Researcher: The target is an HMA domain-containing protein from Bacteroidota: MKILKFKTNIMCGSCVANVTPILNQMDVIESWTVDTLSPSKTLIVKAYDSIYSDDLITALKSVGYAADPIG
The starting binder is a nanobody: QVQLQESGGGLVQAGGSLRLSCAASGTILSSNYSGWYRQAPGKERELVAGINGNGELYYADSVKGRFTISRDNAKNTVYLQMNSLKPEDTAVYYCAVFEFDSETKRPLGFYWGQGTQVTVSS
What is the site like?

Modeller: It is mostly helical, with the target's P21, I22, A59 and V63 offering nonpolar surface beside polar N18, N24, Q25 and D55. Numbering is sequential along each chain, not an antibody scheme. All structures and outcomes here are computed by comparing predicted interfaces, not measured.

Researcher: The binder's S31, in CDR1, makes a backbone hydrogen bond with the target's Q25. Is S31I stronger, weaker or unchanged?

Modeller: Much weaker in prediction, with no reliable pose. Branched isoleucine may disturb the loop's shape.

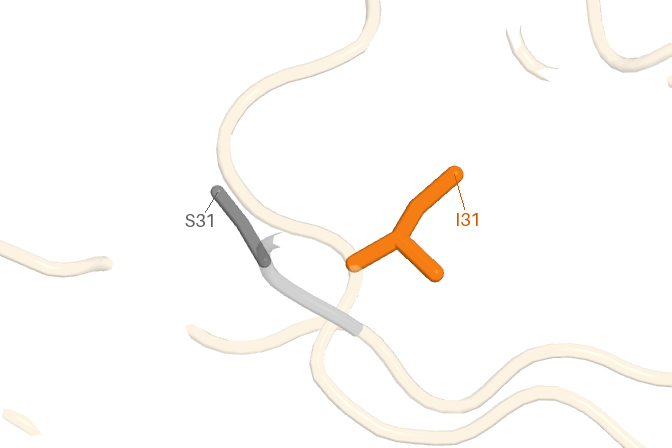
S31I, with no target residue near enough to draw; close-ups show old side chains gray, new ones orange and target residues blue. Here and below, any dashes link polar atoms that lie close in one sampled model; only those that persist from model to model count as bonds in the text.

Researcher: R106, in CDR3, lies against the target's Y52 and forms a salt bridge with D55. How would R106D change engagement?

Modeller: It greatly weakens predicted engagement, leaving the placement uncertain. Aspartate is short and would probably repel D55.

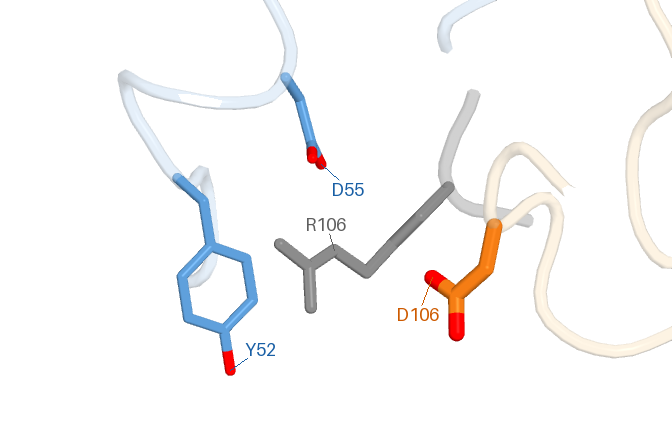
R106D laid onto the earlier pose, with target Y52 and D55.

Researcher: F98, also in CDR3, touches the target's I22, A59 and S62. Would F98V/R106G, which also changes that arginine, improve our hit?

Modeller: No, a large predicted setback, without a dependable pose. Losing the salt bridge could explain it, but the two mutations cannot be separated.

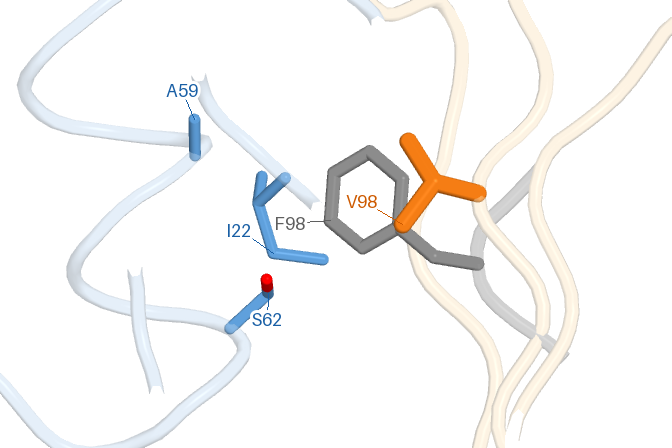
F98V with target I22, A59 and S62.

Researcher: At that same ring, is F98I alone a downgrade?

Modeller: No, a predicted upgrade, and it becomes the current lead. I98 keeps I22 and S62, while the binder's framework gains contacts: Y37 with N18 and V63, and L47 with N18. The S31 bond goes, as do P107's contact with target M26 and F110's with V63. A smaller nonpolar side chain may let the framework settle closer.

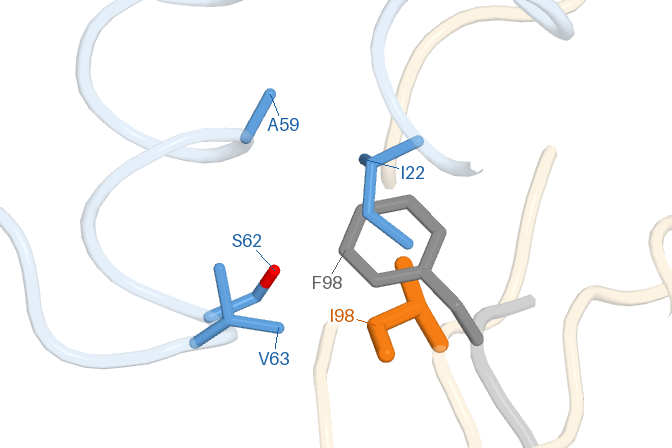
F98I with target I22, A59, S62 and V63.

Researcher: G53, in CDR2, bonds through its backbone to the target's Q25. Will G53S engage more strongly?

Modeller: No, far less strongly in the model. Serine keeps that bond and adds another to Q25, but binder Y37 loses its bond to N18. This spot may need glycine's small size or backbone freedom.

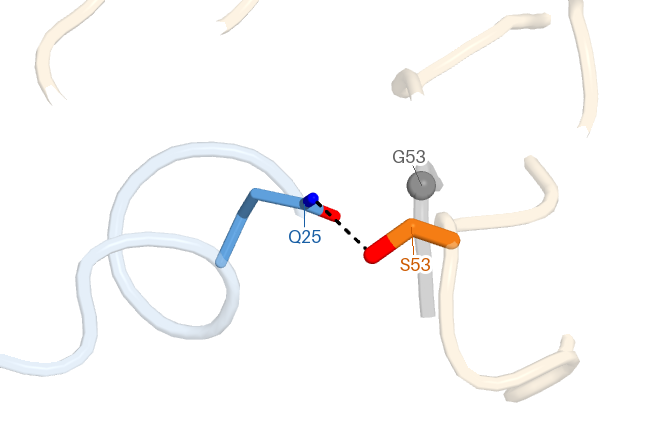
G53S with target Q25.

Researcher: L29, in CDR1, has no steady target contact. Does L29D bind more tightly than the current lead?

Modeller: Yes, it is predicted to, so the current lead is now F98I/L29D. D29 makes no steady contact either. However, the binder's S31 regains its bond to Q25, N52 bonds to the backbone of P21, and N54 meets Q25. The effect looks indirect, perhaps through loop shape.

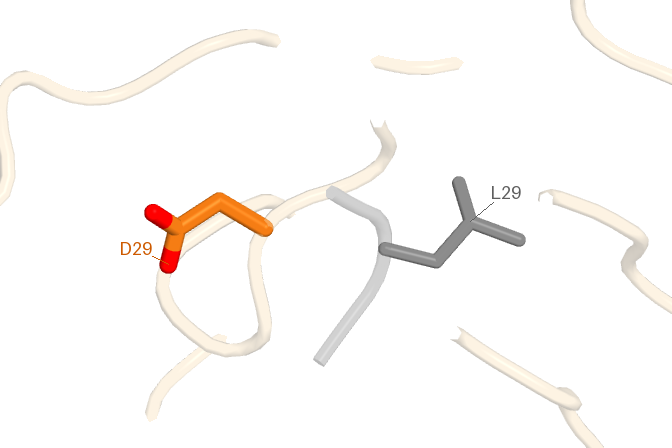
L29D, with no target residue near enough to draw.

Researcher: Back to R106, which pairs with the target's D55. Is R106N stronger, weaker or unchanged?

Modeller: Predicted to be much weaker, with no settled binding mode. Asparagine avoids repulsion, but lacks the reach and charge that seem to matter here.

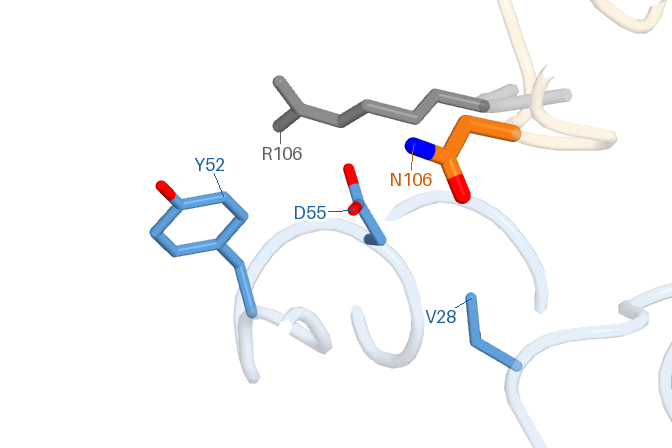
R106N with target V28, Y52 and D55.

Researcher: P107, in CDR3, rests on the target's D55 and T58. What does P107L do to engagement?

Modeller: It sharply weakens modelled engagement, and no trustworthy pose emerges. Proline's ring restricts the backbone, so leucine may loosen the loop carrying R106.

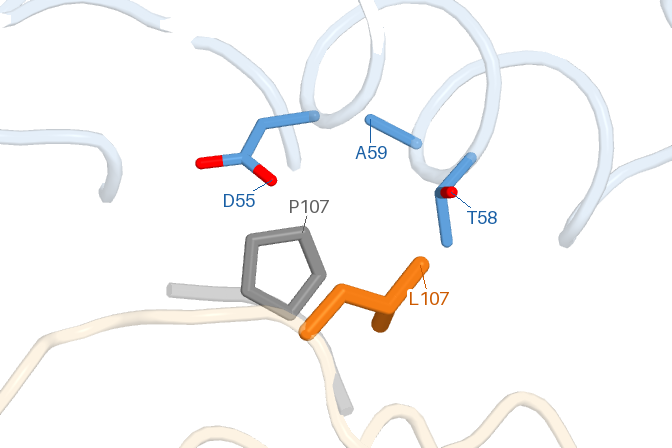
P107L laid onto the earlier pose, with target D55, T58 and A59.

Researcher: Y58, in CDR2, covers the target's P21 and hydrogen-bonds to N24. Would swapping to Y58T be an improvement?

Modeller: No, a major predicted setback, with the pose unresolved. Threonine has a hydroxyl, but is probably too short to cover P21 and reach N24.

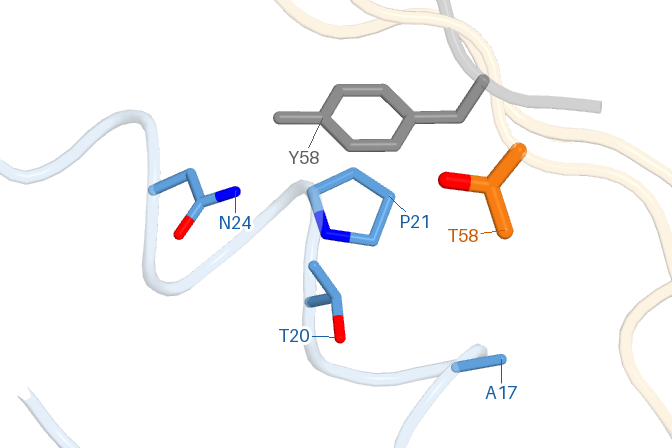
Y58T with target A17, T20, P21 and N24.

Researcher: Should G53A, at the glycine bonded to the target's Q25, count as a downgrade?

Modeller: Yes, a predicted downgrade, though milder than with serine. The backbone bond survives, but neighbouring N54 loses touch with Q25. Even a methyl group seems to disturb this loop.

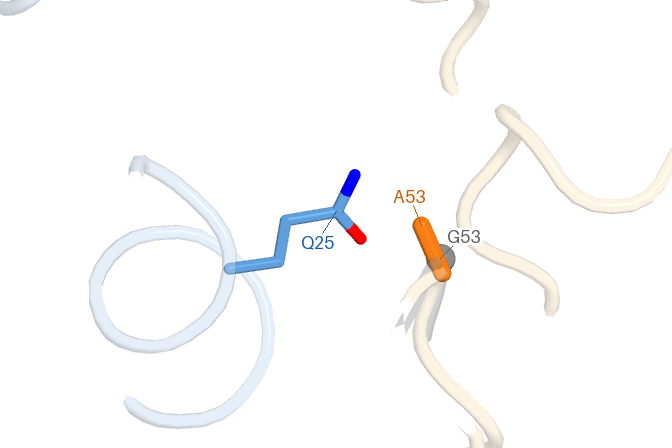
G53A with target Q25.

Researcher: N54 itself, in CDR2, leans on the target's Q25. Will N54R engage more strongly?

Modeller: No, about as strongly in prediction, so the current lead stays. Arginine keeps Q25, bonds to the backbone of N24 and forms a salt bridge with D27. Those gains may be offset by the cost of ordering and desolvating a long, charged side chain.

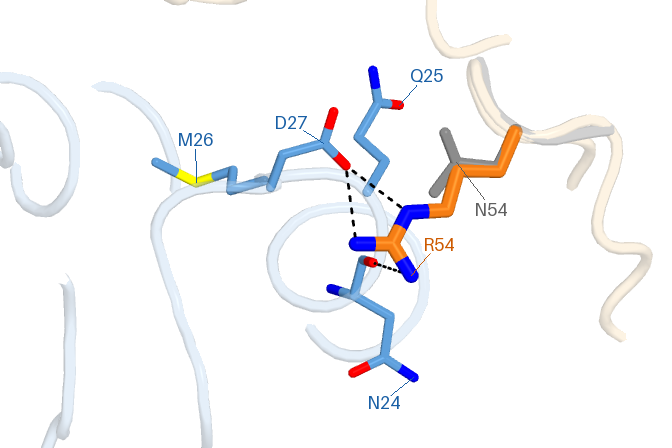
N54R with target N24, Q25, M26 and D27.

Researcher: Does G53K, again at the glycine beside the target's Q25, bind more tightly?

Modeller: No, it is expected to bind far less tightly. Lysine keeps the backbone bond, lies along Q25 and pairs with D27, while binder Y33 and F110 gain contacts. But the binder's S31 and N52 lose hydrogen bonds, and Y37 leaves V63. A new salt bridge apparently cannot make up for losing glycine.

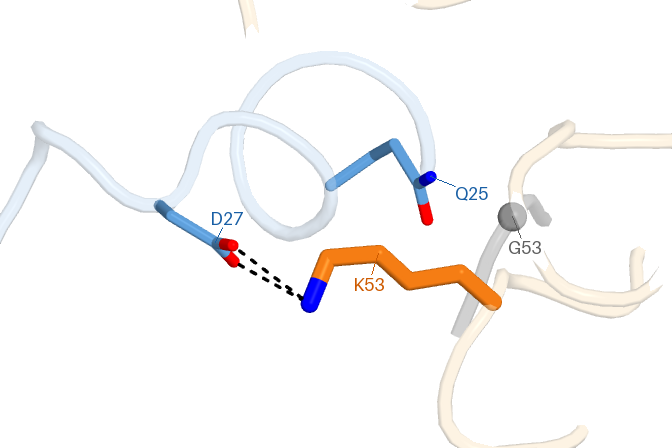
G53K with target Q25 and D27.

Researcher: And N54Y, replacing the asparagine against the target's Q25: stronger, weaker or unchanged?

Modeller: Weaker, by prediction. Tyrosine touches Q25 and bonds to D27, but the binder's Y37 and N52 lose their bonds to the target backbone. The rigid ring may nudge the binder out of position.

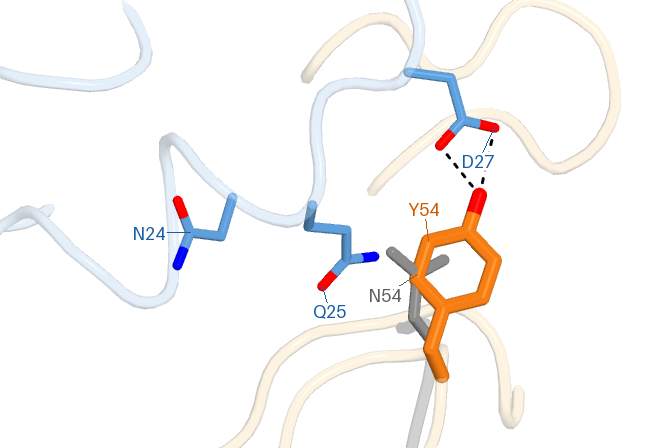
N54Y with target N24, Q25 and D27.

Researcher: How would Y58R, replacing the ring over the target's P21 and N24, affect engagement?

Modeller: Computed engagement falls steeply, with no convincing pose. Arginine has length and hydrogen-bond donors, but probably cannot match an aromatic face against proline.

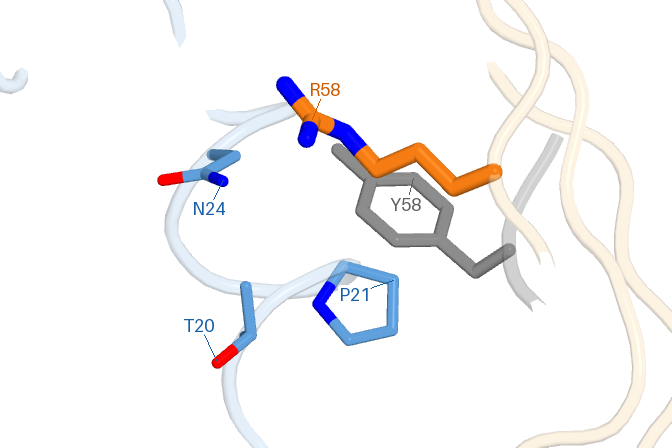
Y58R with target T20, P21 and N24.

Researcher: Y33, in CDR1, touches the target's P21 and I22, and F110, in CDR3, touches K61 and S62. Would Y33M/F110S improve our hit?

Modeller: Yes, a predicted improvement, and both mutations join the current lead. M33 keeps P21, and S110 touches S62 and bonds to its backbone. The binder's I98 now reaches V63, F100 reaches I22, and P107 regains M26. Removing two bulky rings may let CDR3 seat more closely, though neither mutation can be credited alone.

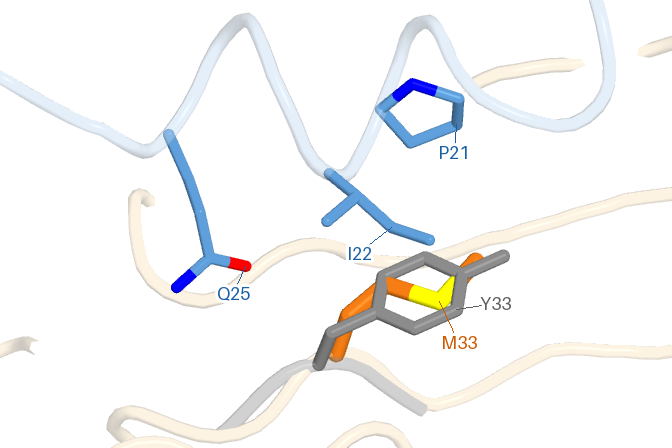
Y33M with target P21, I22 and Q25.

Researcher: Y58 now meets the target's T20, P21 and N24, while P107 meets M26, D55, T58 and A59. Is Y58V/P107I a downgrade?

Modeller: Yes, a severe one in prediction, and the binder finds no clear placement. Other replacements at each position fared badly alone, so either mutation or both could be responsible.

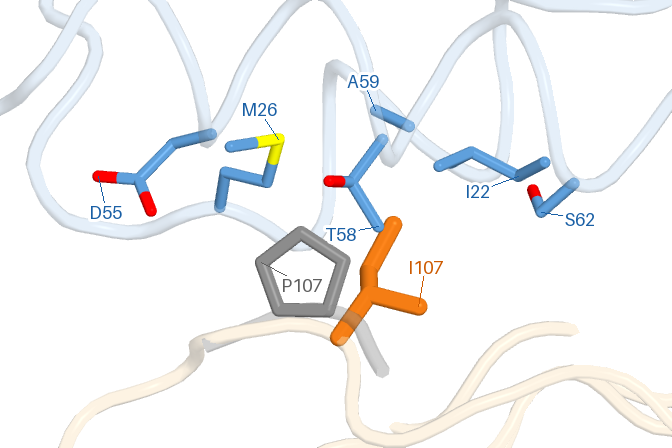
P107I with target I22, M26, D55, T58, A59 and S62.

Researcher: Will P107A alone, at that same proline, engage more strongly?

Modeller: No, far less strongly in the model. Alanine keeps the target's T58 and A59 but loses M26 and D55, and binder Y37 loses its bond to N18. With smaller and larger replacements both faring poorly, proline's shape and rigidity probably matter.

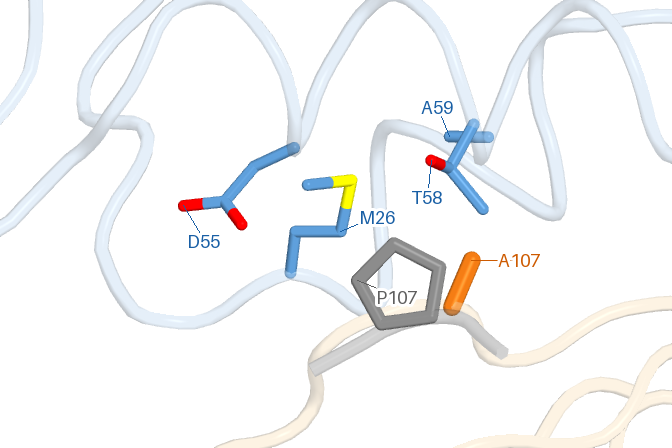
P107A with target M26, D55, T58 and A59.

Researcher: N52, in CDR2, touches the target's P21 and Q25 and bonds to P21's backbone. Does N52W/Y58H, which also changes the tyrosine over P21, bind more tightly?

Modeller: No, predicted binding is much looser. W52 keeps only Q25, and H58 merely grazes A17. The binder's S31 also loses its bond to Q25, and Y37 leaves N18. Both positions give up P21, which may explain the drop, though their shares are unknown.

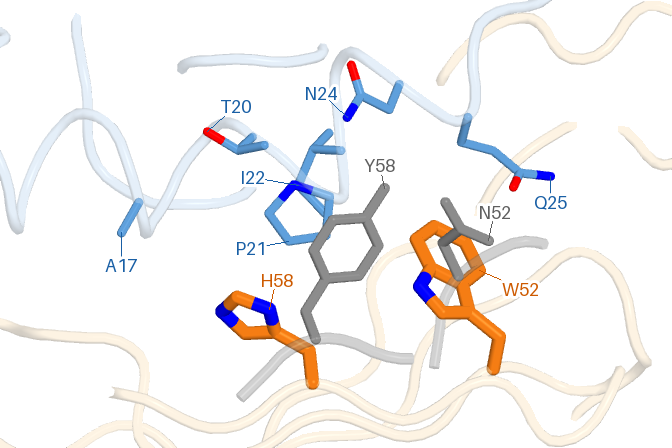
N52W/Y58H with target A17, T20, P21, I22, N24 and Q25.

Researcher: R106 still lies against the target's Y52 and pairs with D55. Is R106I stronger, weaker or unchanged?

Modeller: Much weaker, as predicted binding goes. Isoleucine touches D55 but loses Y52 and the salt bridge, and binder N54 leaves Q25. Nonpolar bulk seems no substitute for arginine's reach and charge.

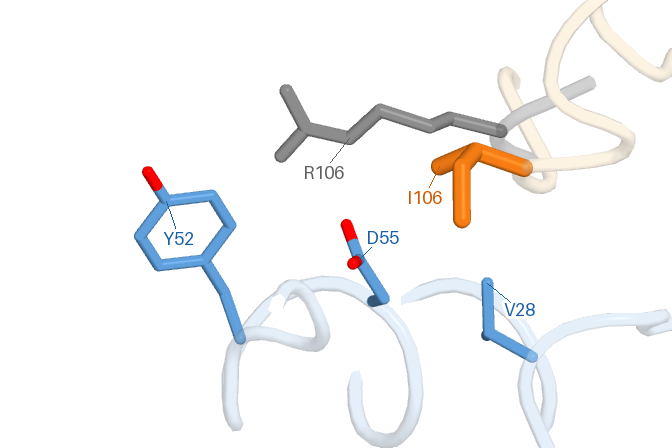
R106I with target V28, Y52 and D55.

Researcher: Which design is best overall?

Modeller: L29D/Y33M/F98I/F110S, which has a confidently modelled interface and is predicted to bind far better than the start: QVQLQESGGGLVQAGGSLRLSCAASGTIDSSNMSGWYRQAPGKERELVAGINGNGELYYADSVKGRFTISRDNAKNTVYLQMNSLKPEDTAVYYCAVIEFDSETKRPLGSYWGQGTQVTVSS

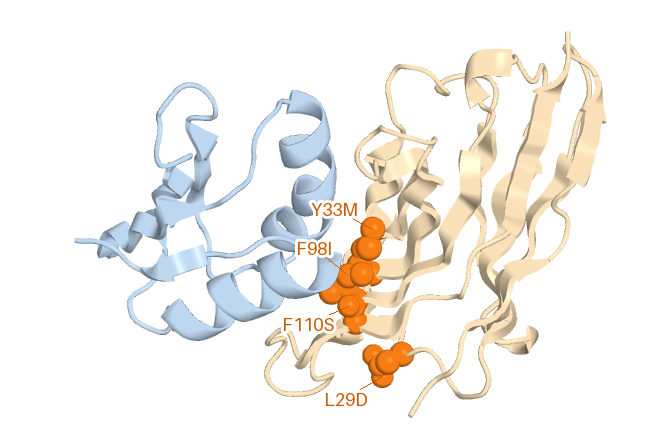
The final complex, with target pale blue, binder pale orange and side chains that differ from the start as orange spheres.

Researcher: What does this target want from a binder?

Modeller: The predictions favor arginine at binder position 106 against the target's Y52 and D55, proline at 107 against the same helix, tyrosine at 58 over P21 and N24, and glycine at 53 beside Q25. Every variant altering one of these fared worse. They also favor keeping serine at 31, isoleucine at 98 against I22 and V63, aspartate at 29 without steady contact, and methionine at 33 together with serine at 110.

In the final model, binder N52 bonds to the target's P21, while framework residues Y37, R45 and L47 hold N18 and W112 meets S62 and V63. Position 54 tolerates arginine but not tyrosine as readily. The predictions argue against adding a side chain at 53, or chasing the target's D27 at the expense of existing hydrogen bonds.